The target is a GyrI-like small molecule binding domain-containing protein from Bacillota. Its site poses a mixed chemical problem: a strand edge offers backbone hydrogen bonds, while the helices nearby set aromatic and aliphatic side chains among charged ones. A binder must cover the greasy surface without stranding polar groups. All structures and outcomes here are computed, and none is measured.

Target sequence: MMYLLSIRKNVLEHEFSEEYGICFGQLFRKMEEKKLTAAAPPMVLFHGDEYTPFGLDTEFAIPIKEYATGTRDFCPGLCLKTVVQGSYLQLSSVYARQIEWAEREGYENSNALYEVYVTDPTEVLKESELVTEVYYPVKKRVSKD

The starting design, a 63-residue minibinder: GYYIIYLTDVDEENPEEEEVEEFEVTEADIEAVDDDESEPPLVKLLRRIHRSFSYLYSLYGLR

Computed backbone of the complex, before any changes:
């Protein structure tokens, strides 16, 4: 089980780049103030499957080793996982293939899909060095037919 | 690029990863205009978001 220190909010399409910076900035400052230890790289979880007039239900999160005020339990369970190297422009295609495989093989989505930003972009020299893990939580469909 | 889908239980202490499929993402896949109604709405939405994220890779160093 992991604990997530997170900010969850509706984000409008044109606000994502700004909210990403603002939210992770706030999370890293809170970690520093409370002396919390990261357990894994930062991640973004997508709880919605469509925009509303208020945006998309989005969670900006940092996994931490400690329980603290403002954290939640994170237990996504069984997931499809793919490690993507290079441009973030590839990520939606990866999700598309994960979803297609799940449907074909009798799995259904069980939780918010999420992506983990393994590389620190301040440490990479070029886009081709980015590493992102893409997770699609699933459960085997139980057939009662 | 060439990628693998693994099936894994993230909650387990030492999860095993099972390779279940291999696939390729081509530049044509990345450049596609998303008018395909057969594609899930969530994937179309994520494509728009990830296009926004490509501007962020140089900004990720929020310091």
């Amino acid at each position: 089980m992991m604990y997530l220190l997170s900010i969850r909010k509706n984000v409008l399409e044109h606000e994502f780049s700004e909210e990403y910076g603002i939210c992770f900035g706030q999370l890293f400052r809170k970690m520093e103030e409370k002396k919390l230890t990261a357990a894994a790289p930062p991640m973004v979880l997508f709880h919605g499957d469509e925009y509303t007039p208020f945006g998309l239900d989005t969670e900006f999160a940092i996994p931490i080793k400690e329980y603290a005020t403002g954290t939640r339990d994170f237990c996504p369970g069984l997931c499809l996982k793919t490690v993507v190297q290079g441009s973030y422009l590839q990520l939606s295609s990866v999700y598309a293939r994960q979803i297609e495989w799940a449907e074909r093989e009798g799995y259904e989505n069980s939780n918010a899909l999420y992506e983990v930003y393994v590389t620190d972009p301040t440490e990479v020299l070029k886009e081709s060095e980015l590493v992102t893990e893409v997770y699609y939580p699933v459960k085997k469909r139980v057939s009662k037919d | 690029g060439y990628y693998i889908i693994y099936l894994t239980d993230v909650d387990e202490e030492n999860p095993e990863e099972e390779e279940v499929e291999e696939f390729e993402v081509t530049e044509a896949d990345i450049e596609a205009v998303d008018d395909d109604e057969s594609e899930p709405p969530l994937v179309k939405l994520l494509r728009r978001i990830h296009r926004s994220f490509s501007y962020l890779y140089s900004l990720y160093g929020l310091r």

Each variant is built on, and compared with, the template, meaning the best design so far. Changed residues belong to the binder, and the residues they touch belong to the target.

Problem: In the binder's first strand, I5 rests on L80 and Q98; in its second, F23 covers V94 and R97. Do I5→Y and F23→L do anything to binding at all?

Solution: Yes, they greatly weaken predicted binding. Y5 leaves L80 for V94 and R97, keeping Q98, while L23 reaches only R97. Binder residues Y3 and I4 lose hydrogen bonds to the target's backbone, so the bulky tyrosine may be prying the strands apart.

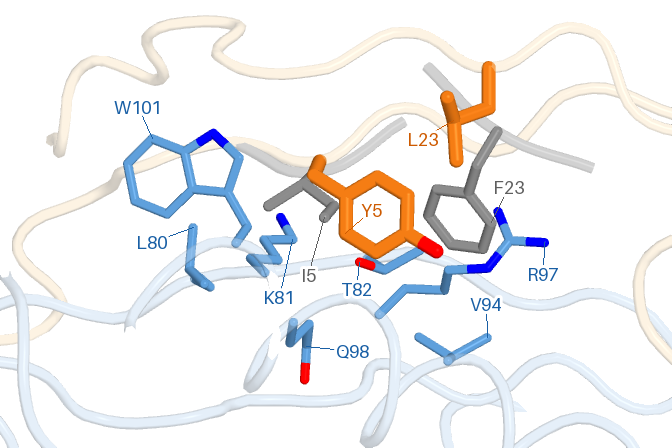
I5→Y and F23→L near target L80, V94, R97 and Q98, with old side chains gray, new ones orange and target residues blue. In every panel, a dashed line is a polar contact in that particular model; a bond that most other predictions lack is treated as absent in the text.

Problem: Binder I5 and L7 share L80, with L7 also on L78. R47, in the second helix, grazes S92, and terminal R63 has no steady partner. What's the verdict on I5→M, L7→K, R47→D and R63→L?

Solution: Unfavourable, with much weaker predicted binding. No reliable bound structure emerges. Placing lysine's charge against leucines is one plausible cause.

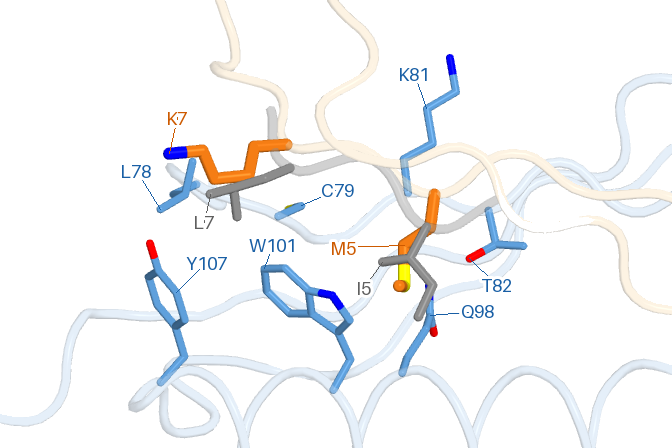
I5→M and L7→K near target L78, Q98 and W101.

Problem: In the first strand, T8 pairs with C79's backbone and touches K81, while D9 skims G77 and L78. In the second helix, V43 sits on S92 and A96, and Y57 brushes Y88 and E127. Gain, loss or no change from T8→V, D9→N, V43→I and Y57→N?

Solution: Essentially no change is predicted. V8 keeps threonine's contacts, N9 settles on G77, and I43 reaches Y95 and I99. N57 has no lasting partner, so small gains and losses may cancel.

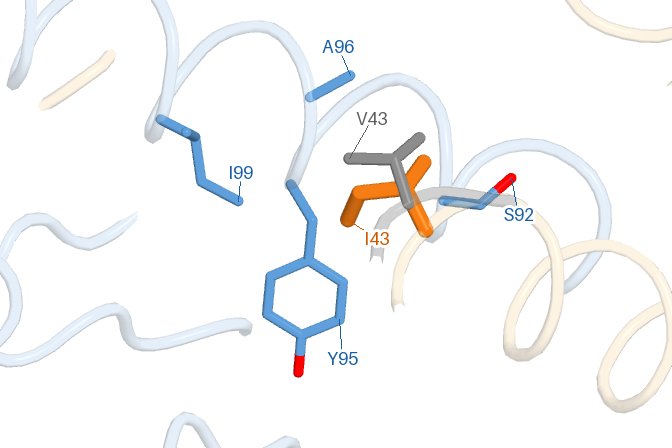
V43→I beside target S92, Y95, A96 and I99.

Problem: Binder V43 lies on S92 and A96, and L62, ending the same helix, hardly reaches Y20 and F24. If V43→L and L62→A were made, would binding suffer?

Solution: No, it is expected to hold steady. L43 trades S92 for Y95 and I99, and A62 loses only marginal contact. Position 43 appears to have room for a larger aliphatic group.

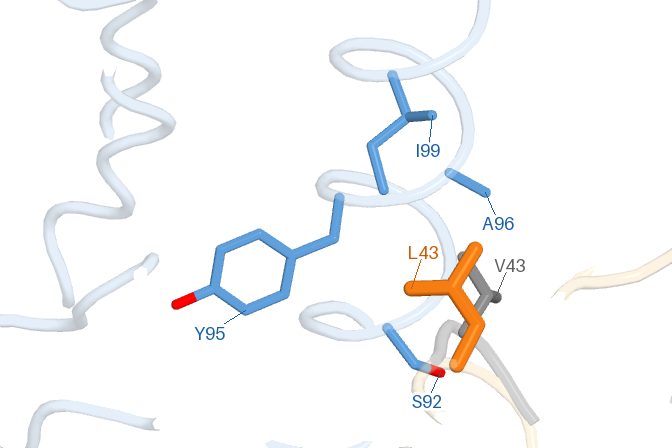
V43→L beside target S92, Y95, A96 and I99.

Problem: Along the second helix, L42 touches D49 and L113, R48 forms a salt bridge with E13, I49 meets F16, and F53 nestles among Y20, Y88 and Y117. How do L42→I, R48→L, I49→V and F53→Y alter recognition of the target?

Solution: Modelled recognition is about the same. I42 adds L56 and V49 keeps F16. Y53 hydrogen-bonds to E115 and Y117, perhaps offsetting the salt bridge that L48 cannot make.

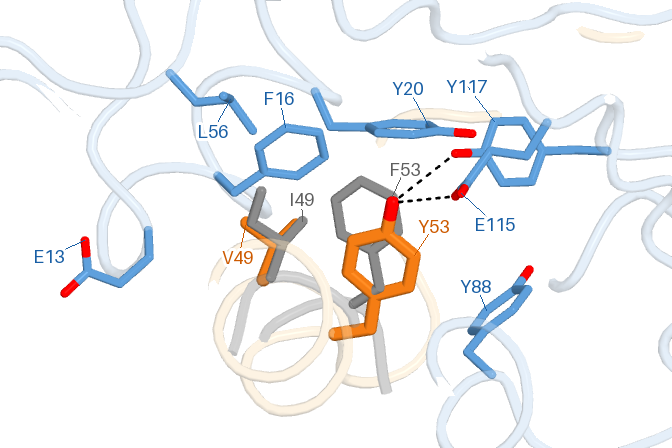
F53→Y and I49→V near target F16, Y88, E115 and Y117.

Problem: Binder T8 lies against K81, and V43 against S92 and A96. Do T8→E and V43→G reduce how well the binder holds on?

Solution: Yes, the predicted hold is reduced, even though E8 forms a salt bridge with K81. G43 scarcely reaches S92. Glycine removes packing and tends to destabilise helices, which probably outweighs the new charge pair.

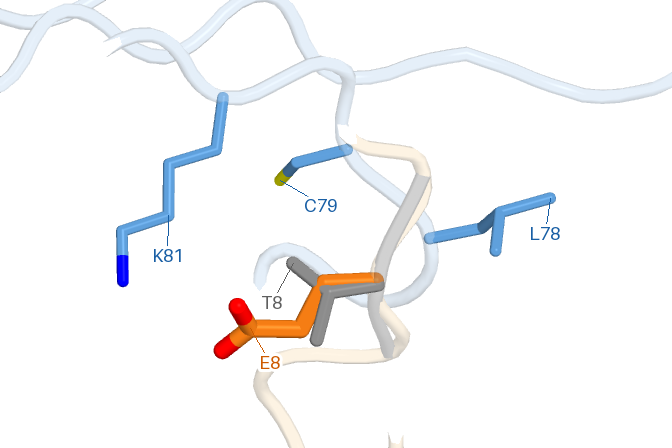
T8→E beside target C79 and K81.

Problem: Binder Y6 pairs with K81's backbone, L7 covers L78 and L80, R47 grazes S92, and I49 leans on F16. Do Y6→R, L7→M, R47→F and I49→D affect binding at all?

Solution: Yes, computed binding is far weaker, and the binder finds no dependable placement. An aspartate facing the ring of target F16 is a likely liability, though any of these changes could contribute.

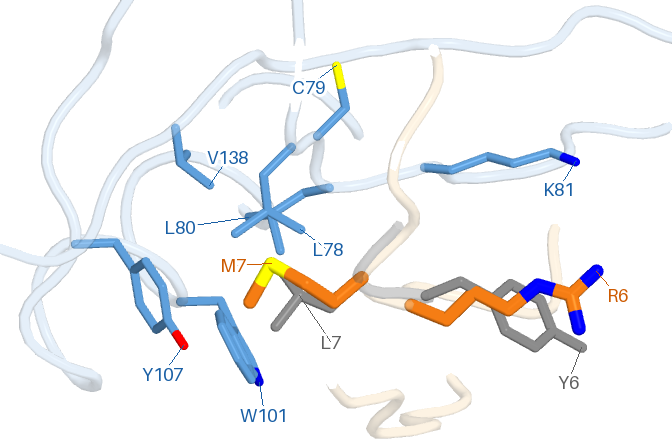
L7→M and Y6→R near target L78, L80 and K81.

Problem: In the second strand, F23 covers V94 and R97, and E24 skims R97. Loop residue P40 just reaches I99, and R63 lacks a partner. What's the verdict on F23→I, E24→I, P40→F and R63→E?

Solution: Neutral, with predicted binding about level. I23 retains both partners, so a ring seems unnecessary there. I24 makes a backbone hydrogen bond with R97 and F40 spreads over I99, E100 and E103, without net benefit.

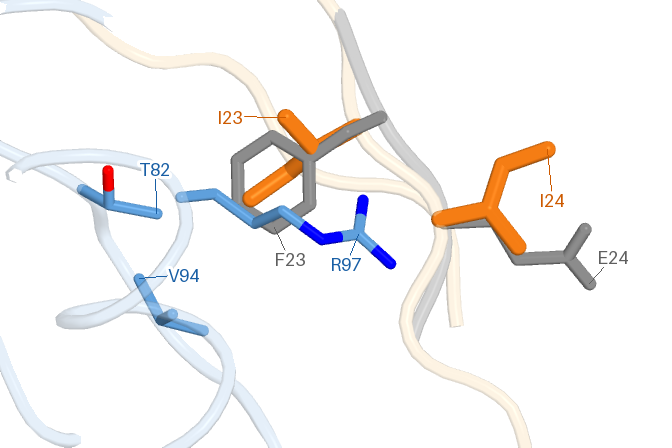
F23→I and E24→I near target V94 and R97.

Problem: Binder Y6 pairs with K81, D9 skims G77 and L78, and R48 bridges to E13. Midway along the second helix, H50 lies on L91 and Y95 and hydrogen-bonds to E115 and the S92 backbone. Gain, loss or no change from Y6→E, D9→M, R48→H and H50→P?

Solution: A large predicted loss. The binder shifts: residue 8 replaces residue 6 as K81's backbone partner, M9 lands on L78 and W101, and H48 nearly leaves E13. P50 ends up by F16 and S17. Proline cannot reproduce histidine's hydrogen bonds and probably distorts the helix.

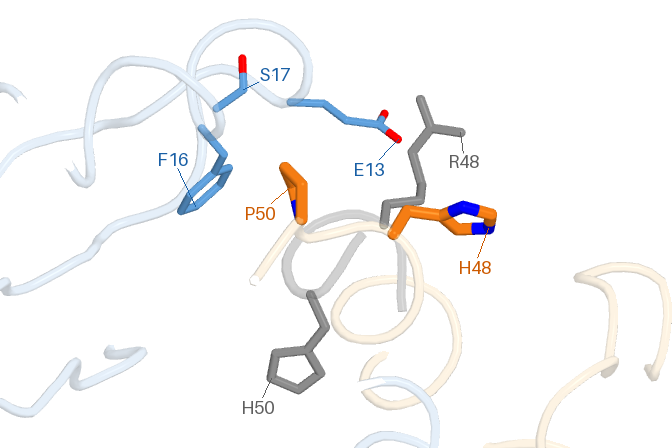
H50→P and R48→H near target E13, F16 and S17, with the old binder laid onto the new pose.

Problem: Binder T8 sits by C79 and K81, and D9 by G77 and L78. In the second helix, S52 hardly reaches S17, and S54 touches L89. If T8→V, D9→N, S52→Q and S54→A were made, would binding suffer?

Solution: No, predicted binding improves, and all four changes enter the template. Q52 touches H14 and hydrogen-bonds to the backbone of E13, F16 and S17. Helix-friendly A54 keeps L89, and binder Y57 now bonds to the V124 and E127 backbone. V8 and N9 contact much what their predecessors did and appeared in a neutral variant, so the helix changes are the likelier source.

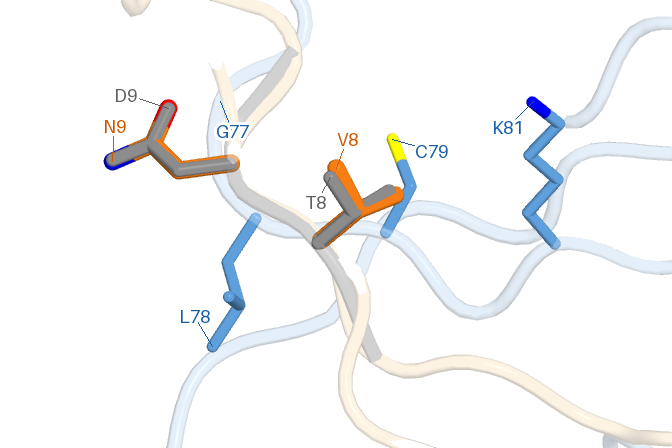
T8→V and D9→N along target G77, L78, C79 and K81.

Problem: In the first helix, I30 touches L89 and Q90. In the second, V43 meets S92 and A96, L46 lies among target F46, Y95 and L113, and R48 bridges to E13. How do I30→L, V43→T, L46→F and R48→N alter recognition?

Solution: Predicted recognition is largely unchanged. L30 keeps its partners and the new phenylalanine adds S92, while T43 and N48 make only faint contact. The salt bridge again looks dispensable.

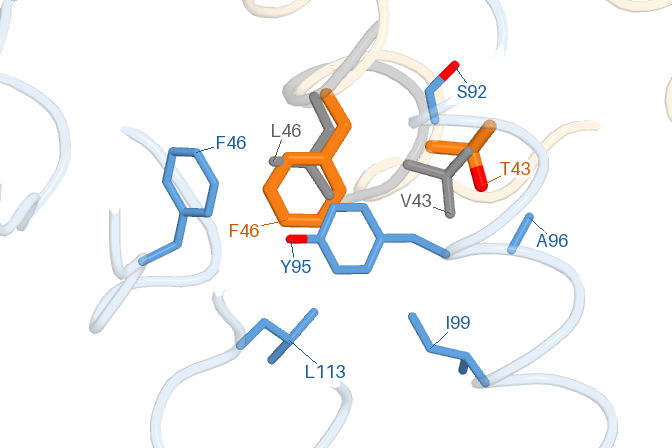
L46→F and V43→T near target F46, S92, Y95 and L113.

Problem: Binder F23 now covers T82, V94 and R97, and D29, in the first helix, grazes S93. L42 touches D49 and L113, and V43 touches S92 and A96. Do F23→L, D29→T, L42→V and V43→L loosen the binder's hold?

Solution: Yes, the modelled hold is looser. T29 still grazes S93, V42 loses L113 but bonds to D49's backbone, and L43 repeats its earlier, tolerated packing. L23 again reaches only R97, making lost coverage of V94 a reasonable suspect.

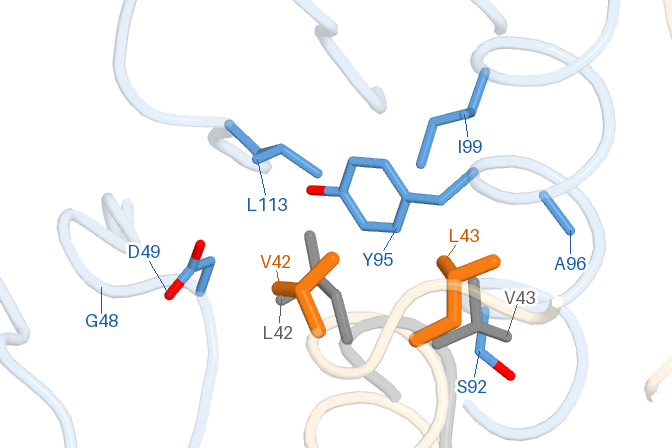
V43→L and L42→V near target D49, Y95, I99 and L113.

Problem: Loop residue V10 rests on P76, C79 and Y135, R48 bridges to E13, Q52 bonds to the backbone around F16, and L62 has no steady partner. Do V10→W, R48→Y, Q52→E and L62→P do anything to binding?

Solution: Yes, they weaken it in the prediction. W10 keeps valine's partners, Y48 touches E13 without a salt bridge, and P62 meets the loop from T122 to L125. E52 loses glutamine's hydrogen bonds, plausibly because a carboxylate cannot donate to backbone carbonyls.

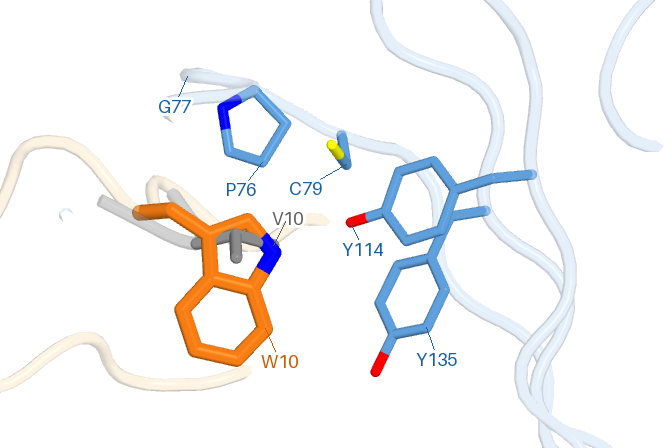
V10→W beside target P76, C79 and Y135.

Problem: Binder H50 lies on L91 and Y95 while bonding to S92 and E115, and F53 sits among F16, Y20 and Y88. What's the verdict on H50→R and F53→H?

Solution: Unfavourable, with weaker computed binding. R50 gains a salt bridge with E115 but leaves Y95, and H53 abandons the aromatic cluster for H14 and S17. Binder Q52 also loses hydrogen bonds. Charge pairing seems a poor substitute for ring packing here.

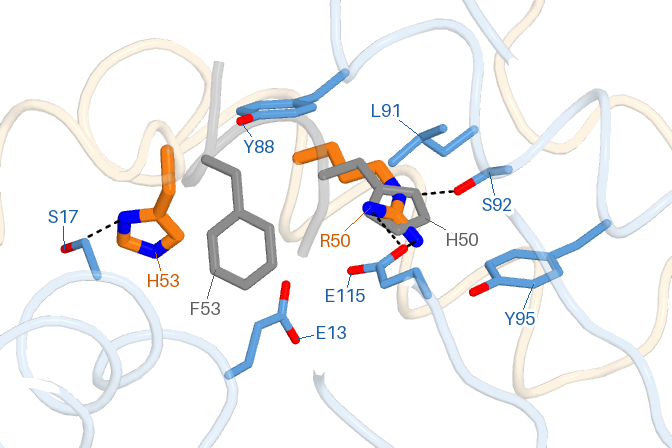
H50→R and F53→H near target S17, Y88, Y95 and E115.

Problem: Early in the second helix, L42 touches D49 and L113, and L45 touches E50, Y51 and target L56. Gain, loss or no change from L42→I and L45→I?

Solution: A predicted gain, and both changes join the template. I42 keeps only D49, and I45 keeps E50 and Y51. Since the packing shrinks, the contacts do not explain the improvement.

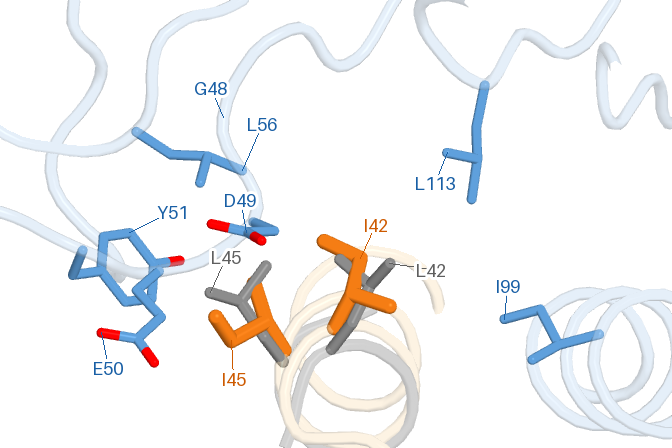
L45→I and L42→I near target D49, E50, Y51 and L113.

Problem: Loop residue D11 touches C75 and bonds to G77's backbone, I30 meets L89 and Q90, I49 leans on F16, and R51 lies on L89. If D11→I, I30→M, I49→G and R51→L were made, would binding suffer?

Solution: Yes, it is predicted to suffer badly. M30 and L51 keep their partners, but I11 loses the hydrogen bond and G49 all but releases F16. Binder Q52 and Y57 also shed hydrogen bonds, suggesting that glycine unsettles the helix.

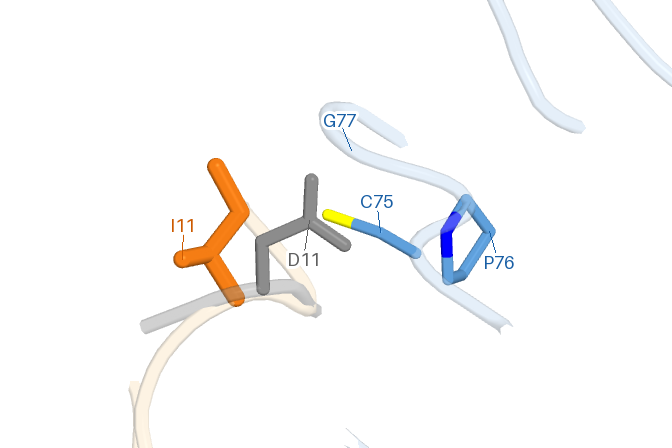
D11→I beside target C75, P76 and G77.

The best design carries T8→V, D9→N, L42→I, L45→I, S52→Q and S54→A. It is predicted to bind far better than the start, with a confidently modelled interface.

Its sequence: GYYIIYLVNVDEENPEEEEVEEFEVTEADIEAVDDDESEPPIVKILRRIHRQFAYLYSLYGLR

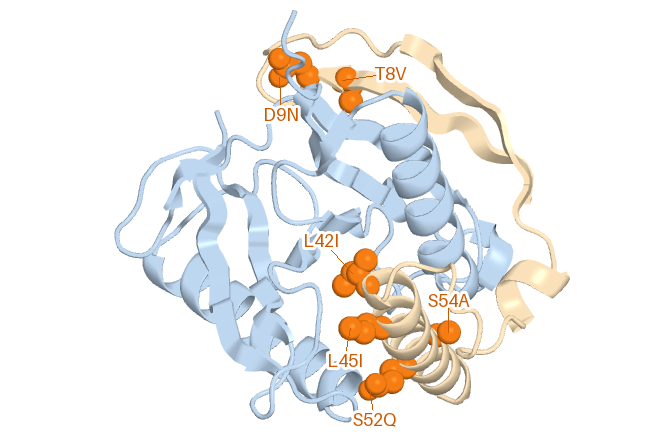
The whole final complex, with the target pale blue, the binder pale orange and side chains that differ from the start as orange spheres.

The predictions favour a binder whose first strand pairs with the target's edge from G77 to Q85, with aliphatic I5 and L7 facing target L80 and L78. Binder position 23 suits phenylalanine or isoleucine, covering target V94. On the binder's second helix, they favour isoleucine at 42 and 45, hydrophobic side chains at 43, 46 and 49, histidine at 50 for target Y95 and E115, glutamine at 52 for the backbone near target F16, and phenylalanine or tyrosine at 53.

Because the changes came in groups, the cautions are inferences. The predictions disfavour glycine or proline within that helix, charges against hydrophobic patches, tyrosine at binder position 5, leucine at 23, and new salt bridges made at the expense of packing.